Designing a nanobody against MJ0448

The target is the uncharacterized protein MJ0448 from Methanocaldococcus jannaschii: MIKILVDNTAYKKFFAQHGFSALIEINNKRILFDAGQNSITLRENLRLFNEKEGFDYIVLSHGHYDHCDGLKYVIENDLINGKVIAHKDAFLDKYAGNRYIGIDEEIKEYLLKKADLEIIEEPYKIDKDIIVSGYVPREYEYEMEEFQCIKDGKRVKDEVNDDMFLIAKGILITGCSHSGIINVVEYGKKLSEIKGVLGGFHLVGVSDNYLNRIVDYFKSQDFWIMPMHCTGFKALTKLSQLNNFVYGHVGKIIGI

The starting nanobody, numbered sequentially along its chain, is: QVQLVESGGGMVQPGGSLRLSCAASGFEFDDYRMSWVRRAPGKGPEWVSTISYSGGSTSYADSVEGRFTISRDNAKNTLYLQMNSLKPEDTALYYCARDETWYESGFDYWGQGTQVTVSS

Predicted starting complex, target first:
């Protein structure tokens, strides 16, 4: 079962916020994929789902604050029962223009010094039905917002090499797809059969030509899509016309 | 009843200093990123600085880097901006804003602002 805990859109009594988080429960494992941007939103949406227990795994899709800083709640309430899985670049100081967008320093310090942190670059199996992608190869052209990070004391272009996804029983879960959504899906197909794709497709601000290519790509696929978070309203108006589109929001439950 | 109340503005000569404060109430202040935004006469809003909820991560516009320092005191629900080496170009109405996203001018709540005037 997959529960959407944080998204820019919420249904009924749930709270919306810029960010992403999903709870995956399969094979007696509780996996938190991202944590949203703050403690109060994650706490309240978990309470509304009546979810009280800790997590056996936490997977960070990448090192942006709107995916990680909700870990404040998880850390302060001792809800980490096992491993935190991330790429090493998740912990870089990250910027959009001049604005800092990386993980909060206190959370970063806890994860690096106290957590059972599993740093990965290659696919990582949690069990027979659950795989974390690791680094996503950039084999297809894509458009990406210009990000920066600090490496060796210097501000350089950030390729977001820490962008990762998770597959649970054929459902691909992505945070923002900073590797490009076609690269995410095509690499996912090499790791598993794909029944559905959910999360942020990062199509806000892309060119019309690129957006049309993305729409055509998904029109030809035999799996459902649930674009959320950073996908953007313009992209959603086009993707929502596809026969395989599913409306996503906080409060959504996906059976698996 | 979210409230953000700025203070500490005034008139100052070029090269002078001011310290702005923003008193926050009606929400869990230590759960939010906070920003300073300014509006010069006849211009749109300009982002000045952002601070993470713990205070450990800060960032600044190029025009103020090295001269301005953002800080917060979560025990007092207060945001600060120390402004040094002020220039006439810094003349503006300064707002405390609750930061939500870096997209789309992502500030969901604003104070009424405090005026800073730098003139010889």
């Amino acid at each position: 079962m997959i529960k959407i805990l944080v998204d820019n859109t919420a249904y009924k009594k749930f709270f919306a916020q810029h960010g992403f988080s999903a709870l995956i429960e399969i094979n007696n494992k509780r996996i938190l994929f991202d944590a949203g941007q703050n403690s109060i939103t994650l706490r309240e949406n978990l309470r509304l789902f009546n979810e009280k227990e800790g997590f056996d795994y936490i997977v960070l899709s990448h090192g942006h604050y709107d995916h990680c800083d909700g870990l404040k709640y998880v850390i302060e309430n001792d809800l980490i029962n096992g491993k935190v899985i991330a790429h090493k670049d998740a912990f870089l100081d990250k910027y959009a223009g001049n604005r800092y967008i990386g993980i909060d320093e206190e959370i970063k310090e806890y994860l690096l010094k106290k957590a059972d942190l599993e740093i990965i670059e290659e696919p990582y199996k949690i069990d027979k039905d659950i795989i974390v992608s690791g680094y996503v190869p950039r084999e297809y052209e894509y458009e990406m917002e210009e990000f920066q990070c600090i490496k060796d004391g210097k501000r350089v272009k950030d390729e977001v090499n820490d962008d990762m996804f998770l597959i649970a029983k054929g459902i691909l879960i992505t945070g923002c797809s900073h590797s490009g959504i076609i690269n995410v899906v095509e690499y996912g197909k090499k790791l598993s059969e794909i029944k559905g794709v959910l999360g942020g497709f990062h199509l806000v601000g892309v060119s019309d030509n690129y957006l049309n290519r993305i729409v055509d790509y998904f029109k030809s696929q035999d799996f459902w899509i649930m674009p959320m978070h950073c996908t953007g309203f313009k992209a959603l108006t086009k993707l929502s016309q596809l026969n395989n589109f599913v409306y996503g929001h906080v409060g959504k439950i996906i059976g698996i | 009843q979210v409230q953000l109340v700025e203070s500490g503005g005034g008139m100052v000569q070029p090269g002078g200093s001011l310290r702005l404060s923003c008193a926050a109430s009606g929400f869990e202040f230590d759960d939010y990123r906070m920003s300073w935004v300014r509006r010069a006469p006849g211009k749109g809003p300009e982002w000045v600085s952002t601070i993470s909820y713990s205070g450990g991560s800060t960032s600044y516009a190029d025009s103020v880097e090295g001269r301005f320092t953002i800080s917060r005191d979560n025990a007092k629900n207060t945001l600060y901006l120390q402004m040094n080496s002020l220039k006439p170009e810094d003349t503006a109405l300064y707002y405390c804003a609750r930061d939500e996203t870096w997209y789309e001018s992502g500030f969901d709540y604003w104070g009424q602002g405090t005026q800073v005037t730098v003139s010889s």

All structures and outcomes here are computed predictions, untested by experiment.

1. How does the starting nanobody fare with R33K in CDR1 plus T50R and Y53W in CDR2? It comes out far behind in the prediction. Originally, binder R33 meets target Y65 and hydrogen-bonds to the target's Y100 backbone, T50 grazes target R99, and Y53 lies against target D69, K72, D104 and I107. The candidate cannot be placed reliably, so its contacts offer no explanation.

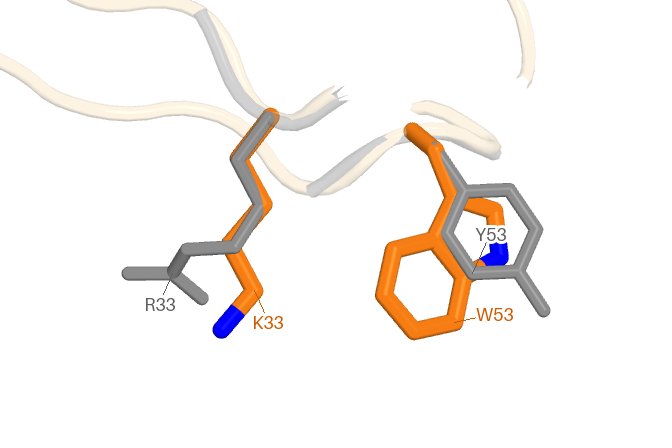
Y53W and R33K, with the old binder overlaid on the new pose, appear in gray (old) and orange (new), while no target residue (otherwise blue) is near enough to draw. In every panel, a dashed line is a polar contact in that particular model; only those that persist from model to model count as bonds in the text.

2. What if Y53W comes with S35N in CDR1 instead? This candidate also falls far behind. W53 keeps the tyrosine's partners and adds target E106, while N35 brushes target R99. Elsewhere, binder E100 loses its hydrogen bonds to target H18 and Y65, and binder R33 sits near the like-charged target R99. These disturbances may explain the setback.

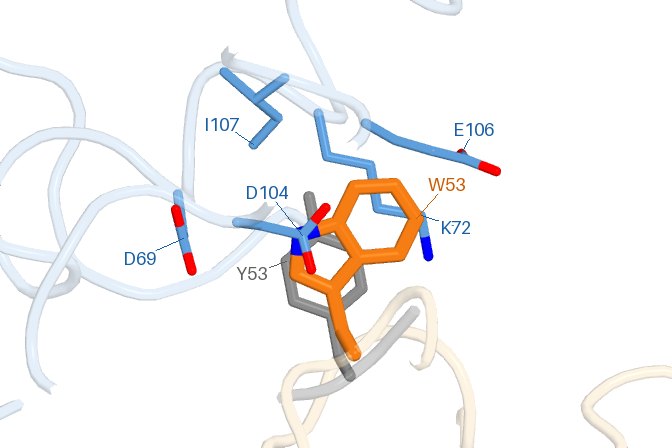
Y53W is shown with target D69, K72, D104, E106 and I107.

3. What happens when Y53W joins T50V in CDR2 and F107Y in CDR3? The candidate comes out ahead in the prediction and becomes the incumbent. The larger ring of W53 again reaches target E106. V50 lightly touches target R99 and Y100, and Y107 only grazes R99, as F107 does. Binder S59 trades contact with target R99 for contact with Y95 and a hydrogen bond to the N98 backbone. Broader CDR2 contact may help, but no single change can be credited.

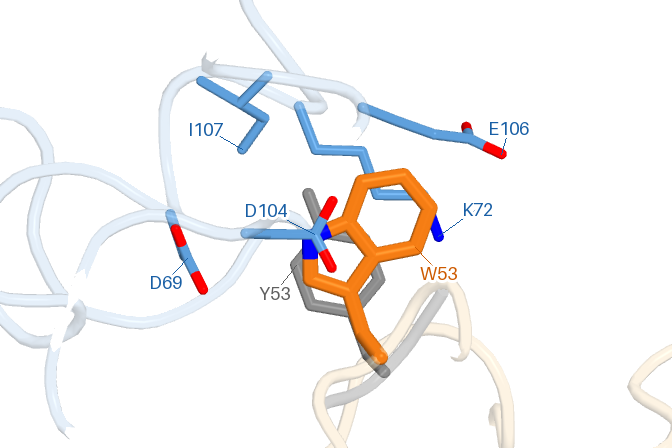
Y53W appears among target D69, K72, D104, E106 and I107.

4. How do the framework change E65Y and the reversal Y107F compare? They finish about level with the incumbent, which stays. Binder position 65 makes no lasting target contact with either side chain. F107 rests more fully against target R99, and binder E28 and E104 gain contact with target I40 and V204 respectively, without evident benefit.

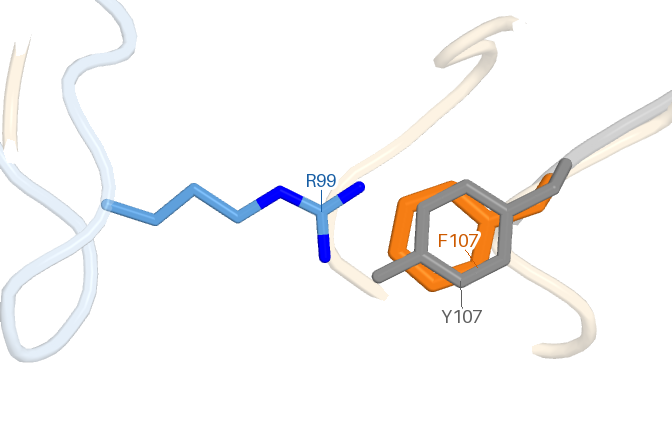
Y107F is shown beside target R99.

5. What about pairing Y107F with E100Q, also in CDR3? The prediction puts this pair far behind. Binder E100 lies against target H18, hydrogen-bonds to its backbone, and uses its own backbone to bond with target Q37 and Y65. Q100 keeps only the Q37 bond, while position 107 still grazes target R99. A neutral amide may replace the carboxylate poorly here, although E100Q is not isolated.

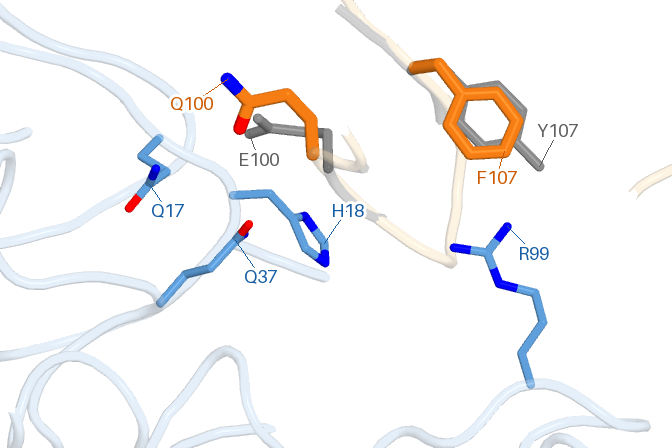
E100Q and Y107F appear with target Q17, H18, Q37 and R99.

6. Where does T58H in CDR2 land on its own? It comes out ahead and is carried forward in the new incumbent. Threonine and histidine both make only glancing contact with target Y100, so the gain belongs to this change but the contacts do not explain it.

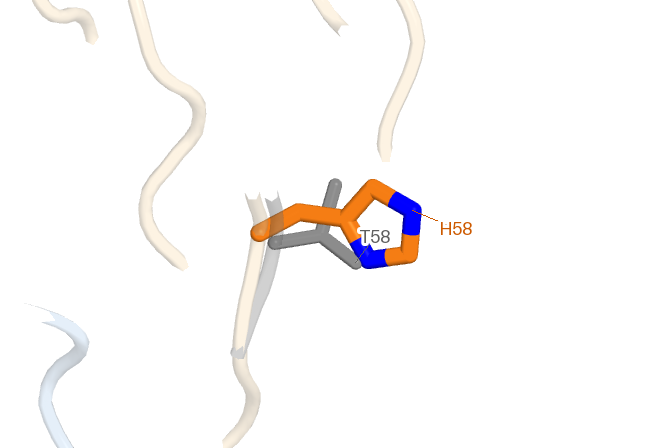
T58H is shown with no target residue near enough to draw.

7. What follows from Y32H, H58Y and Y103H, one in each CDR? The result is roughly a tie, and the incumbent remains. Binder Y103 rests against target H18 and V204, whereas the smaller H103 merely brushes H18 and E145. Binder positions 32 and 58 stay peripheral. Binder D30 loses its salt bridge and backbone hydrogen bond to target K72, and D31 stops packing against target I40, at no apparent net cost.

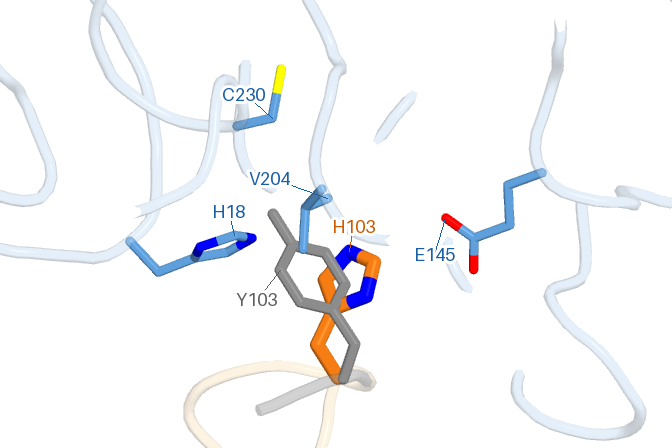
Y103H is shown with target H18, E145, V204 and C230.

8. How do Y32H and H58Y do by themselves? Again the prediction is about even, and neither is kept. H32 skims target N38 and I40 but no longer Q17, and Y58 skims target Y100 as histidine does. Binder E28 gains contact with target I40, while T101 loses its hydrogen bond to target H18. Such lightly engaged positions plausibly tolerate these ring swaps.

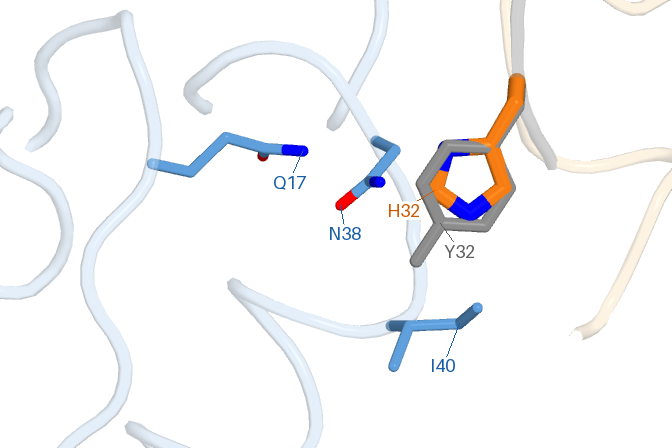
Y32H appears beside target Q17, N38 and I40.

9. What does H58Y yield alongside the CDR3 changes T101S, Y103H and Y107F? This candidate runs level with the incumbent and does not replace it. S101 keeps a hydroxyl and the hydrogen bond to target H18. H103 leaves target H18 and V204 to hydrogen-bond with E145. F107 cannot make the hydrogen bond that the incumbent's Y107 now forms with target R99, and binder Y60 loses its backbone bond to target N98. Gains and losses may cancel.

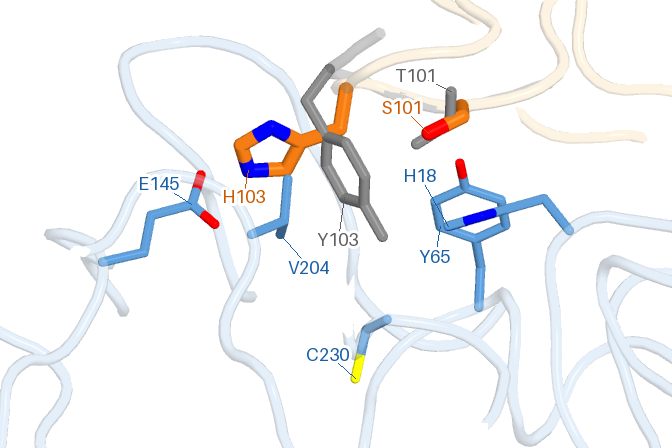
T101S and Y103H are shown with target H18, Y65, E145, V204 and C230.

10. And H58F with Y103H and Y107F? This set probably comes out behind, so the incumbent stays. F58 still only brushes target Y100. H103 hydrogen-bonds to target E145 but gives up the tyrosine's packing against H18 and V204. F107 leans on target R99 without a hydrogen bond, and binder R33 sits near that arginine. Reduced packing at position 103 might contribute, but the cause is uncertain.

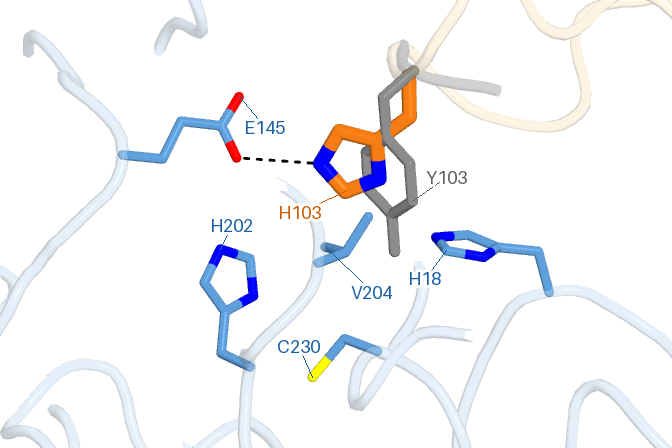
Y103H appears with target H18, E145, H202, V204 and C230.

11. What does Y107F do alone? It leaves the prediction essentially unchanged and is not adopted. Ring contact replaces the hydrogen bond to target R99, and binder R33 again lies close to that positive charge. The tyrosine hydroxyl therefore seems dispensable, and the nearby like charges tolerable.

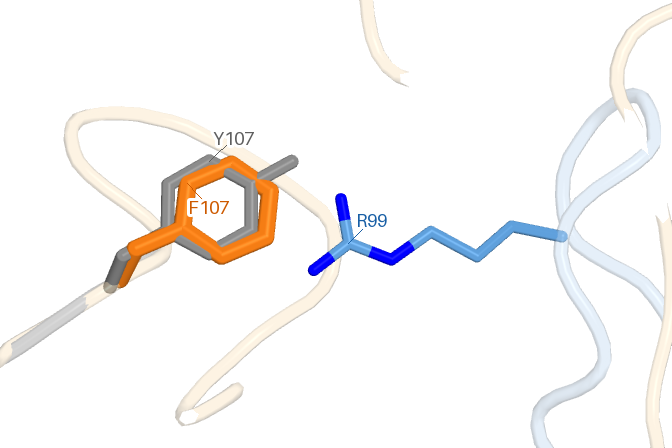
Y107F is drawn next to target R99.

12. How do T101S, Y103H and Y107F fare with H58 retained? They come out slightly ahead, and all three enter the incumbent. S101 touches target H18 without threonine's hydrogen bond. H103 gives up H18, but hydrogen-bonds to target E145 and nestles against both E145 and V204. F107 swaps a hydrogen bond for packing against target R99. Histidine plausibly suits a spot with both acidic and nonpolar neighbours, though its share is not isolated. Candidate 9 differs only in carrying Y58, hinting at a small preference for H58.

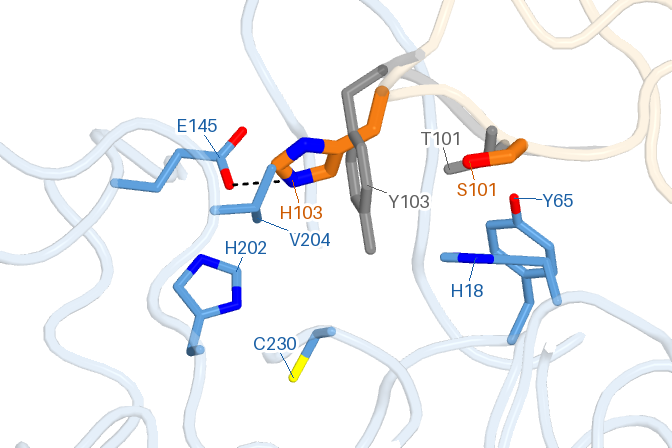
T101S and Y103H appear among target H18, Y65, E145, H202, V204 and C230.

13. What comes of H58W together with R98K and S101T in CDR3? The candidate lands far behind in the prediction. In the incumbent, H58 grazes target Y100, S101 touches target H18, and R98 has no persistent target contact. No reliable arrangement of the new complex emerges. Binder R98 might support the shape of CDR3, or W58 might be too bulky, but the contacts cannot say.

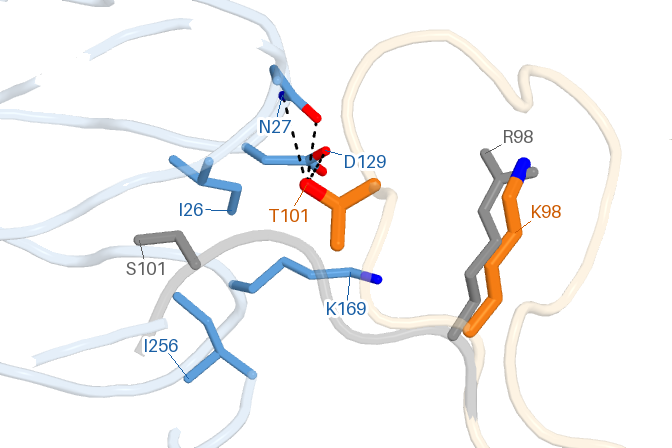
S101T and R98K, with the old binder overlaid on the new pose, are shown with target I26, N27, D129, K169 and I256.

14. Where do H58F, E65Y and S101T leave the design? It ends up slightly behind, and the incumbent holds. T101 adds hydrogen bonds to target H18 and, through its backbone, target R99. F58 still skims target Y100, and binder position 65 stays unengaged. Binder D31 and V50 gain contacts, but Y32 loses its packing against target I40 and Y60 its bond to target N98. Added hydrogen bonds do not guarantee a better prediction.

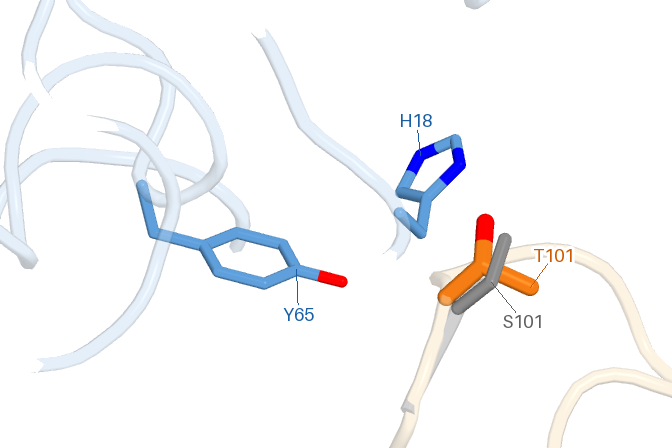
S101T is shown with target H18 and Y65.

The best design is candidate 12, which carries T50V, Y53W, T58H, T101S and Y103H and comes out far ahead of the start in the prediction: QVQLVESGGGMVQPGGSLRLSCAASGFEFDDYRMSWVRRAPGKGPEWVSVISWSGGSHSYADSVEGRFTISRDNAKNTLYLQMNSLKPEDTALYYCARDESWHESGFDYWGQGTQVTVSS

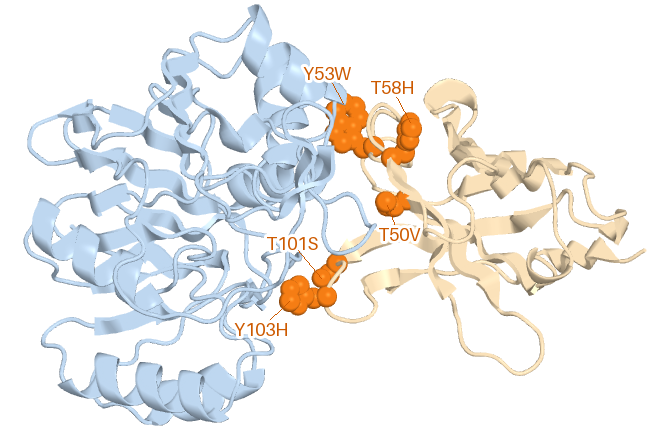
The whole final complex shows the target in pale blue and the binder in pale orange, with side chains that differ from the start as orange spheres.

What does this target want from a binder? In CDR1, the predictions favor retaining acidic side chains: E28 pairs with target R43, and D30 and D31 with target K72. In CDR2, they favor a broad aromatic at position 53 against target D69, K72, D104, E106 and I107. Small hydroxyl residues accompany it, with S52 and S54 bonding to target D104 and S59 to the target's N98 and Y100 backbone. Histidine is favored at binder position 58, for unclear reasons.

In CDR3, the favored design keeps the carboxylate of E100 at the target's H18 backbone and the large ring of W102 against target Y65, A96, R99, I101, E145 and F147. It combines a small S101 with H103, which bonds to target E145. Either phenylalanine or tyrosine serves at binder position 107.

The predictions argue against E100Q and against the combinations containing R33K with T50R, S35N, or H58W with R98K, and more weakly against those containing H58F. Each comes with other changes, so individual blame remains an inference.